# Fitting a minibinder to a bacterial thioesterase family protein

A glutamate on a helix of our target, a bacterial thioesterase family protein, meets an aromatic ring, a hydroxyl and a positive charge from the starting 85-residue minibinder. All structures and outcomes here are model predictions, not laboratory measurements.

Target: MKPPTIPLEKITALNTVHRITIPPEYQDENGHMNIRWYMSIFDDAGYPVAESLGLTPDYHRQHTTGGFDLEHHVHYLNEVLIGDTVSVYLRLVGRSAKRIHYMMFMVNETRGTLAALFECVNSFADLKIRRTAAYPDEISQKIDVLLAQHNTLDWAAPVCGVMSA

Starting binder: GIVEVHDFIIIVAPGTPDPLAEALRTLAASRGLEDVVRSPDNRTATGPMRARLGRKRYDGDFRLEVDPENDTFVNVRATLRERRR

Here is the predicted structure of the unmutated complex.
Amino acid sequence: MKPPTIPLEKITALNTVHRITIPPEYQDENGHMNIRWYMSIFDDAGYPVAESLGLTPDYHRQHTTGGFDLEHHVHYLNEVLIGDTVSVYLRLVGRSAKRIHYMMFMVNETRGTLAALFECVNSFADLKIRRTAAYPDEISQKIDVLLAQHNTLDWAAPVCGVMSA
Amino acid sequence: GIVEVHDFIIIVAPGTPDPLAEALRTLAASRGLEDVVRSPDNRTATGPMRARLGRKRYDGDFRLEVDPENDTFVNVRATLRERRR
Repeated sequence: MKPPTIPLEKITALNTVHRITIPPEYQDENGHMNIRWYMSIFDDAGYPVAESLGLTPDYHRQHTTGGFDLEHHVHYLNEVLIGDTVSVYLRLVGRSAKRIHYMMFMVNETRGTLAALFECVNSFADLKIRRTAAYPDEISQKIDVLLAQHNTLDWAAPVCGVMSA
Repeated sequence: GIVEVHDFIIIVAPGTPDPLAEALRTLAASRGLEDVVRSPDNRTATGPMRARLGRKRYDGDFRLEVDPENDTFVNVRATLRERRR
């Protein structure tokens, strides 16, 4: 099912979490950005998302915790070429005691297009006992603050409809 | 090399007396910050930084700004340049 069309200006009003100009190393045989680098860019954008929530690498190391992606849904909508500049924007969708559901939007600034949509459900884990675990209160409070802000938006997140926290 | 820009928000507790200082402390817990300069109104800070994110090491700079509409948000812009071996 194709996602609904959302005006780019609504997406770009979100916080940019990552921005990169595509280097030659990302090229496939056809001159386009190789599909692996779409996922690499979304993965790299995870660091500023985690930092906003206090779930930094140092936090995880100090507390022996982790985050694990459980489900992804990706739409590849428009091409990205070498030398294009892309920005990634974050929208939280929901959370449970142990999970967060969010979307990222890859916008091609050079071409003025929505290049890709990334939808994710991520679970918190306690690595001392190697099990999923509820977010500590200080983390869930930060998630809820940002989620409340995103819930004020006047447009619906273009979720796939089969994922939830 | 590759230049990356990371924008994100550091969320501080409501009623925090100095949101900028708390955000600096939070950022410094995971980044190497140097030569931090705070604005006279204590609403922005800038400086060089170093970071290790995953297997990549970066040199860069940061800018913090207390959000003009919500003092519990401190906006971060990090401009990162991957170090070559």

Each trial changes the parent, the best binder so far, and is judged against it.

## Valine 5 to threonine, leucine 53 to arginine

Binder Val5 pairs backbones with target Arg19, while binder Leu53 rests against target Tyr47. Seemingly, the variant's predicted affinity is far higher, and both changes carry forward.

Both contacts survive, and Arg53 adds a salt bridge to target Asp44. Charge pairing is a plausible cause, though neither change is tested alone.

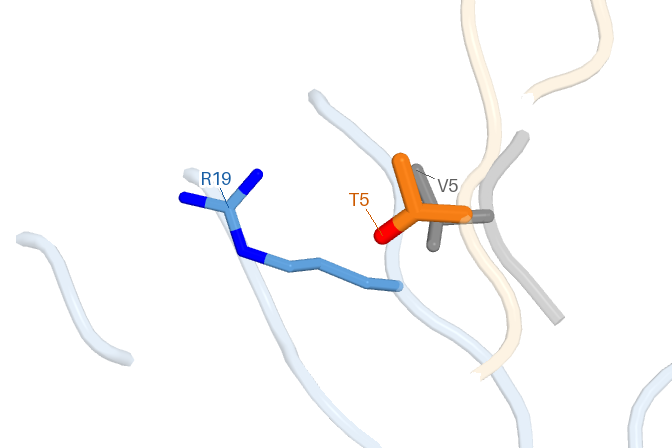
Valine 5 to threonine beside target Arg19, with the old side chain gray, the new one orange and the target blue. Throughout, dashed lines are the polar contacts of just the one model drawn; the description keeps to bonds found in a majority of the models.

## Isoleucine 2 to phenylalanine, isoleucine 11 to tryptophan

Binder Ile2 touches target Ile20 and Pro23. Binder Ile11 pairs backbones with target Ser52 and nestles against Lys142, Val145 and Leu146. Predicted affinity falls sharply.

No reliable binding pose emerges. The larger rings may crowd spaces that suit isoleucine, but either could be responsible.

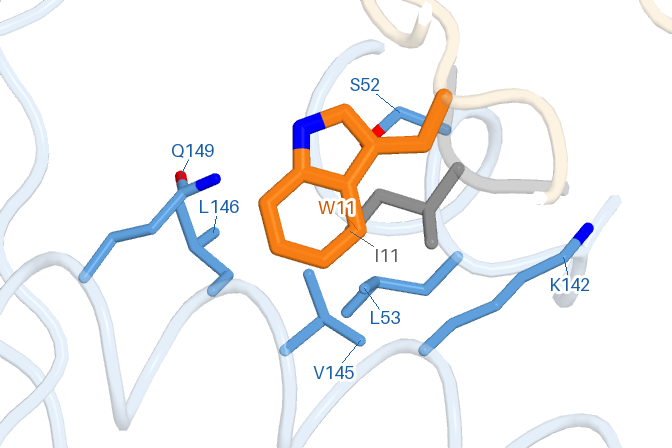
Isoleucine 11 to tryptophan among target Ser52, Lys142, Val145 and Leu146.

## Phenylalanine 8 to isoleucine

Binder Phe8 lies against target Pro48 and Glu51. Our model suggests that isoleucine greatly hinders recognition.

The binder can no longer be placed with confidence. Aromatic rings pack well against proline, and a shorter, branched side chain probably cannot cover the same surface.

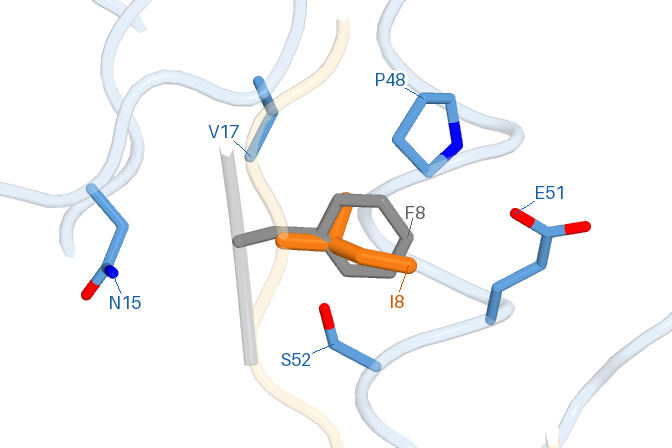
Phenylalanine 8 to isoleucine near target Pro48 and Glu51.

## Threonine 5 to valine, arginine 53 to glutamine

Binder Thr5 bonds to target Arg19's backbone, and binder Arg53 engages target Asp44 and Tyr47. The modelled interaction suffers badly.

The pose becomes uncertain. Valine makes the same backbone bond in the starting design, so suspicion falls on neutral glutamine, which cannot form a salt bridge.

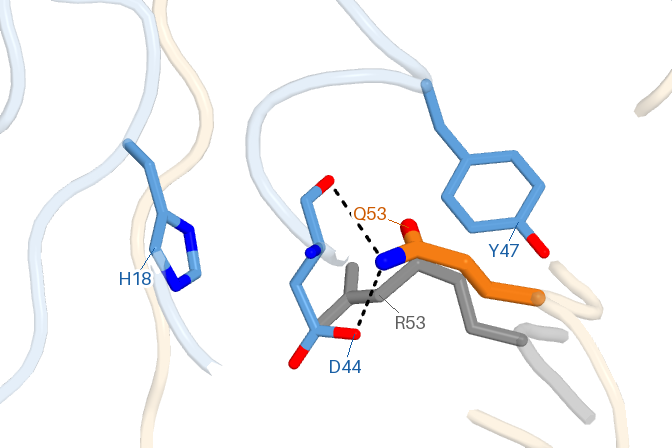
Arginine 53 to glutamine near target Asp44 and Tyr47.

## Leucine 27 to lysine, serine 30 to arginine

Binder Leu27 grazes target Glu51. Binder Ser30 hydrogen-bonds to target Glu51 and Tyr47 and touches Thr56 and Pro57. This variant is predicted to be a far poorer binder.

No convincing complex results, despite the added positive charge near a glutamate. Serine's close quarters may leave no room for arginine.

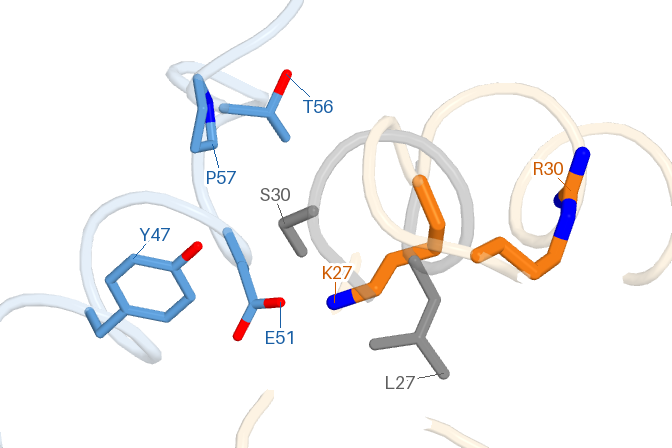
Serine 30 to arginine and leucine 27 to lysine, laid onto the parent's pose beside target Tyr47, Glu51, Thr56 and Pro57.

## Arginine 52 to lysine, phenylalanine 73 to histidine

Binder Arg52 has no consistent partner, while binder Phe73 leans on target Val145 and Gln149. Computed affinity appears much lower.

Lys52 also finds no partner. His73 hydrogen-bonds to Gln149 but leaves Val145, suggesting that a polar bond poorly replaces hydrophobic packing here.

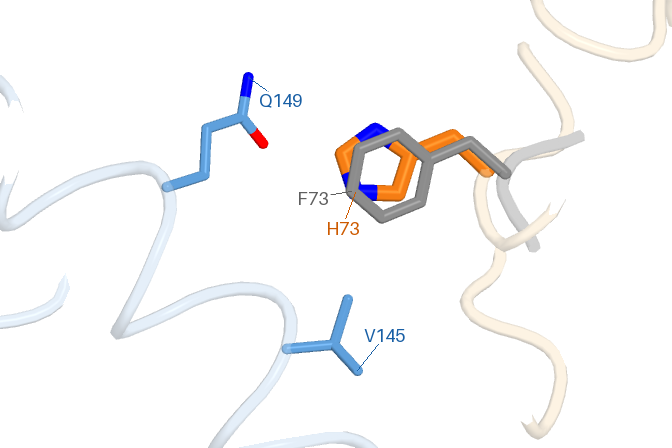
Phenylalanine 73 to histidine beside target Val145 and Gln149.

## Glutamate 4 to arginine

Binder Glu4 touches target His18 and Ile20, close to the similarly charged Asp44. Expected affinity drops steeply.

Reversing the charge looks attractive, and there is no trustworthy pose to explain the result. Arginine may be too long, or repel binder Arg53.

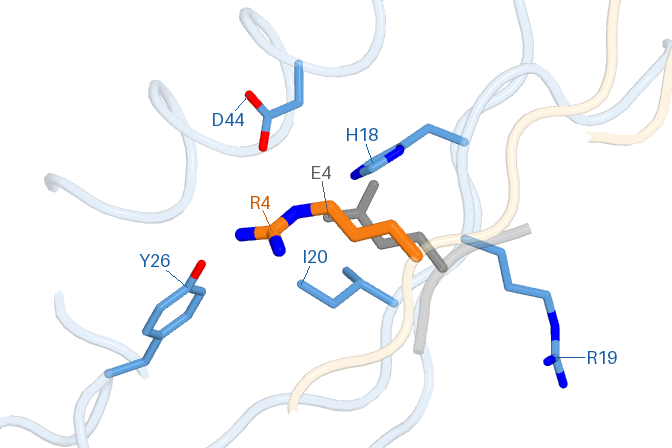
Glutamate 4 to arginine near target His18, Ile20 and Asp44.

## Isoleucine 9 to threonine, isoleucine 11 to alanine

Both binder residues make backbone bonds with target Ser52, and Ile11 also covers target Lys142, Val145 and Leu146. Our model suggests that the pair strongly hinders recognition.

Thr9 now bonds to target Asn15, while Ala11 loses Val145 and Leu146. New contacts elsewhere apparently cannot offset the missing hydrophobic bulk.

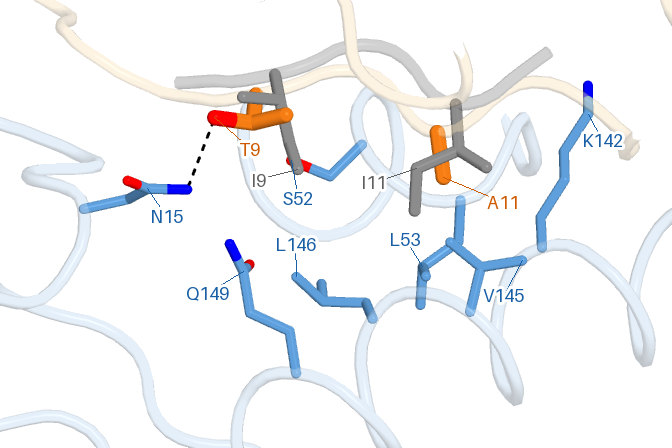
Isoleucine 11 to alanine and isoleucine 9 to threonine near target Asn15, Ser52, Val145 and Leu146.

## Threonine 5 to aspartate, aspartate 7 to tyrosine

Binder Thr5 and Asp7 pair backbones with target Arg19 and Thr16, respectively. The predicted interaction suffers heavily.

Asp5 adds a backbone bond with target His18, and Tyr7 shifts its pairing to target Val17. Binder Ile11 loses its bond to target Ser52, so the strand may sit less well.

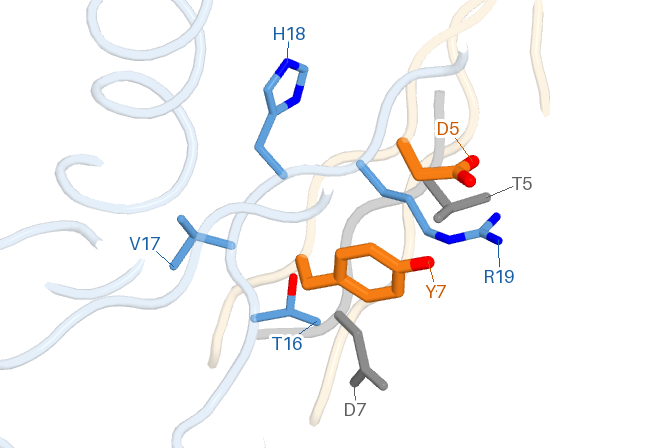
Aspartate 7 to tyrosine and threonine 5 to aspartate along target Thr16 through Arg19.

## Aspartate 7 to lysine

Binder Asp7 holds target Thr16 through its backbone. The prediction is a poorer binder than the parent.

Lys7 keeps that bond and adds packing against Thr16, but binder Ile11 again loses its bond to target Ser52. That more distant loss may outweigh the local gain.

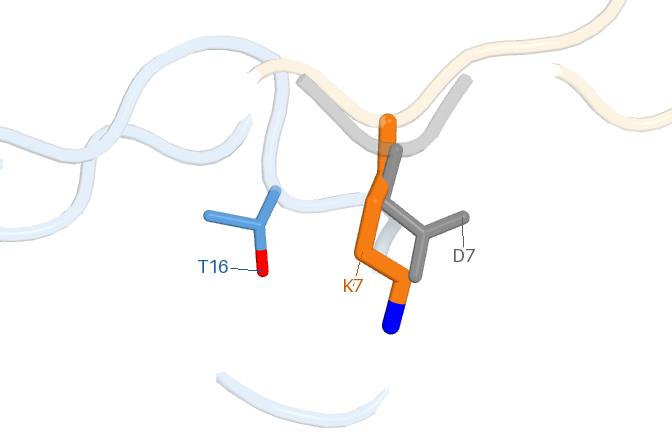
Aspartate 7 to lysine beside target Thr16.

## Alanine 29 to glycine, phenylalanine 73 to tryptophan

Binder Ala29 touches target Thr56 and Asp58, and binder Phe73 touches target Val145 and Gln149. Modelled affinity comes out far lower.

Gly29 only brushes Asp58. Trp73 bonds to Gln149 and reaches target Asn15, but leaves Val145. Lost packing at either position could matter, as could glycine's tendency to loosen helices.

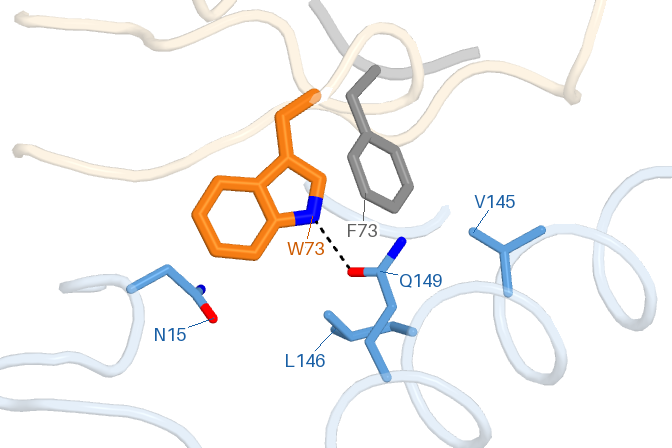
Phenylalanine 73 to tryptophan near target Asn15, Val145 and Gln149.

## Glutamate 4 to isoleucine

Binder Glu4 rests on target His18 and Ile20, with its negative charge near Asp44. Predicted affinity rises, and this variant becomes the parent.

Ile4 keeps the packing, while binder Arg53 gains a salt bridge to target Asp43 and a hydrogen bond to Tyr47. Isoleucine probably relieves repulsion without arginine's length or charge, and its branched shape suits a strand.

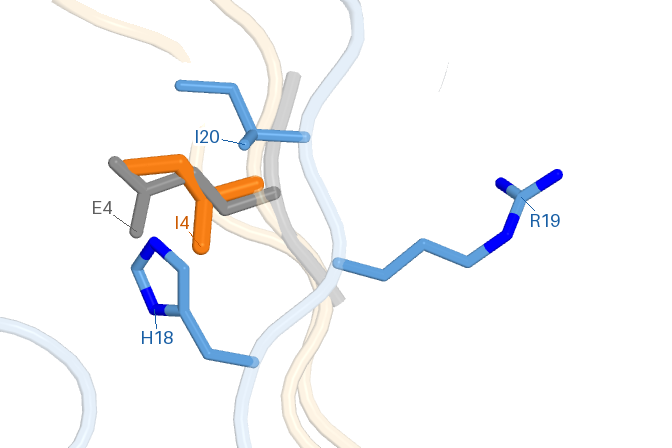
Glutamate 4 to isoleucine beside target His18 and Ile20.

## Threonine 5 to tryptophan, phenylalanine 8 to tyrosine

Binder Thr5 pairs with target Arg19, and binder Phe8 covers target Pro48 and Glu51. Our model suggests that these changes severely hinder recognition.

Trp5 leans on Arg19, and Tyr8 hydrogen-bonds to Glu51 but stops packing against it. Binder Ile4 also loses target Ile20. The bulky tryptophan may be nudging the strand out of place.

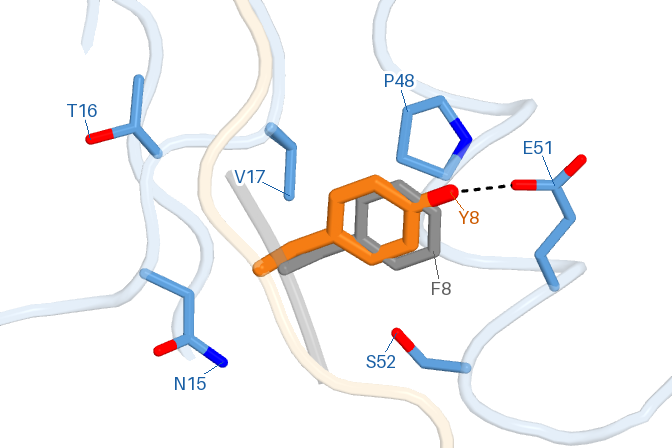
Phenylalanine 8 to tyrosine near target Pro48 and Glu51.

## Phenylalanine 8 to tyrosine, alanine 29 to glutamate

Binder Phe8 sits on target Pro48 and Glu51, while binder Ala29 touches target Thr56 and pairs backbones with Asp58. The computed interaction benefits, and both changes carry forward.

Those contacts persist. Tyr8 adds a hydrogen bond to Glu51 and touches target Asn15, while Glu29 adds a hydrogen bond to Thr56. Polar bonds gained without sacrificing packing may explain the improvement. The previous trial also contains Tyr8, so the accompanying change evidently matters.

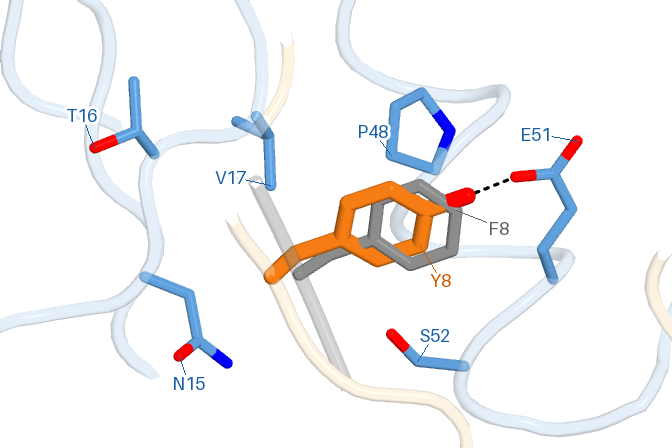
Phenylalanine 8 to tyrosine among target Asn15, Pro48 and Glu51.

## Arginine 53 to aspartate, phenylalanine 73 to tryptophan

Binder Arg53 forms salt bridges with target Asp43 and Asp44 and touches Tyr47. Binder Phe73 meets target Val145 and Gln149. This variant is expected to bind more weakly than the parent.

Asp53 trades the salt bridges for a like charge near Asp44, and Trp73 again misses Val145. Both losses plausibly contribute.

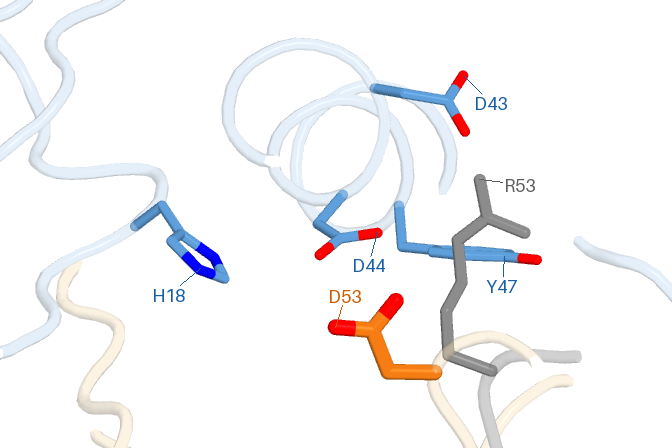
Arginine 53 to aspartate near target Asp43, Asp44 and Tyr47.

## What this target wants

The best design, predicted to bind far better than the start, combines glutamate 4 to isoleucine, valine 5 to threonine, phenylalanine 8 to tyrosine, alanine 29 to glutamate and leucine 53 to arginine.

Final binder: GIVITHDYIIIVAPGTPDPLAEALRTLAESRGLEDVVRSPDNRTATGPMRARRGRKRYDGDFRLEVDPENDTFVNVRATLRERRR

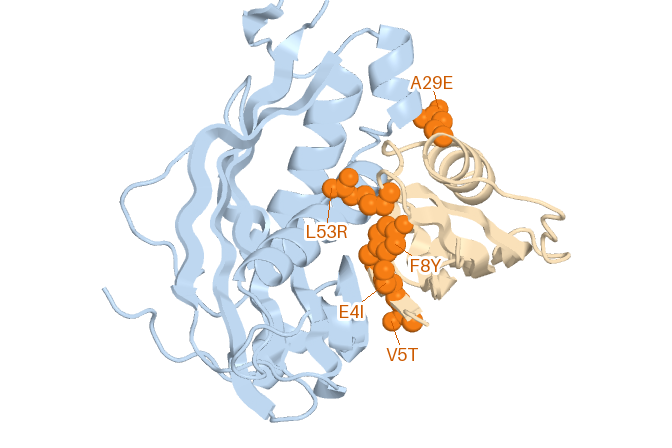
The final complex, with the target pale blue, the binder pale orange and side chains that differ from the start as orange spheres.

The predictions favor a binder strand anchored by backbone bonds at positions 5, 7, 9 and 11, with isoleucines at 2, 4 and 11 packing against the target. Binder position 8 prefers an aromatic ring over target Pro48, and position 73 a phenylalanine against target Val145.

The target's acidic residues call for well-placed partners: binder Arg53 for Asp43 and Asp44, and binder Tyr8, Ser30 and Arg31 for Glu51. Nearby, binder Glu29 offers both packing and a hydrogen bond to target Thr56.

The predictions discourage negative charge near target Asp44, arginine at binder position 4 and lysine at 7. Paired changes warn, less conclusively, against extra bulk at 2, 5, 11 or 30, and against shrinking 11 or 29. Above all, they favor new contacts that leave the existing packing and backbone bonds intact.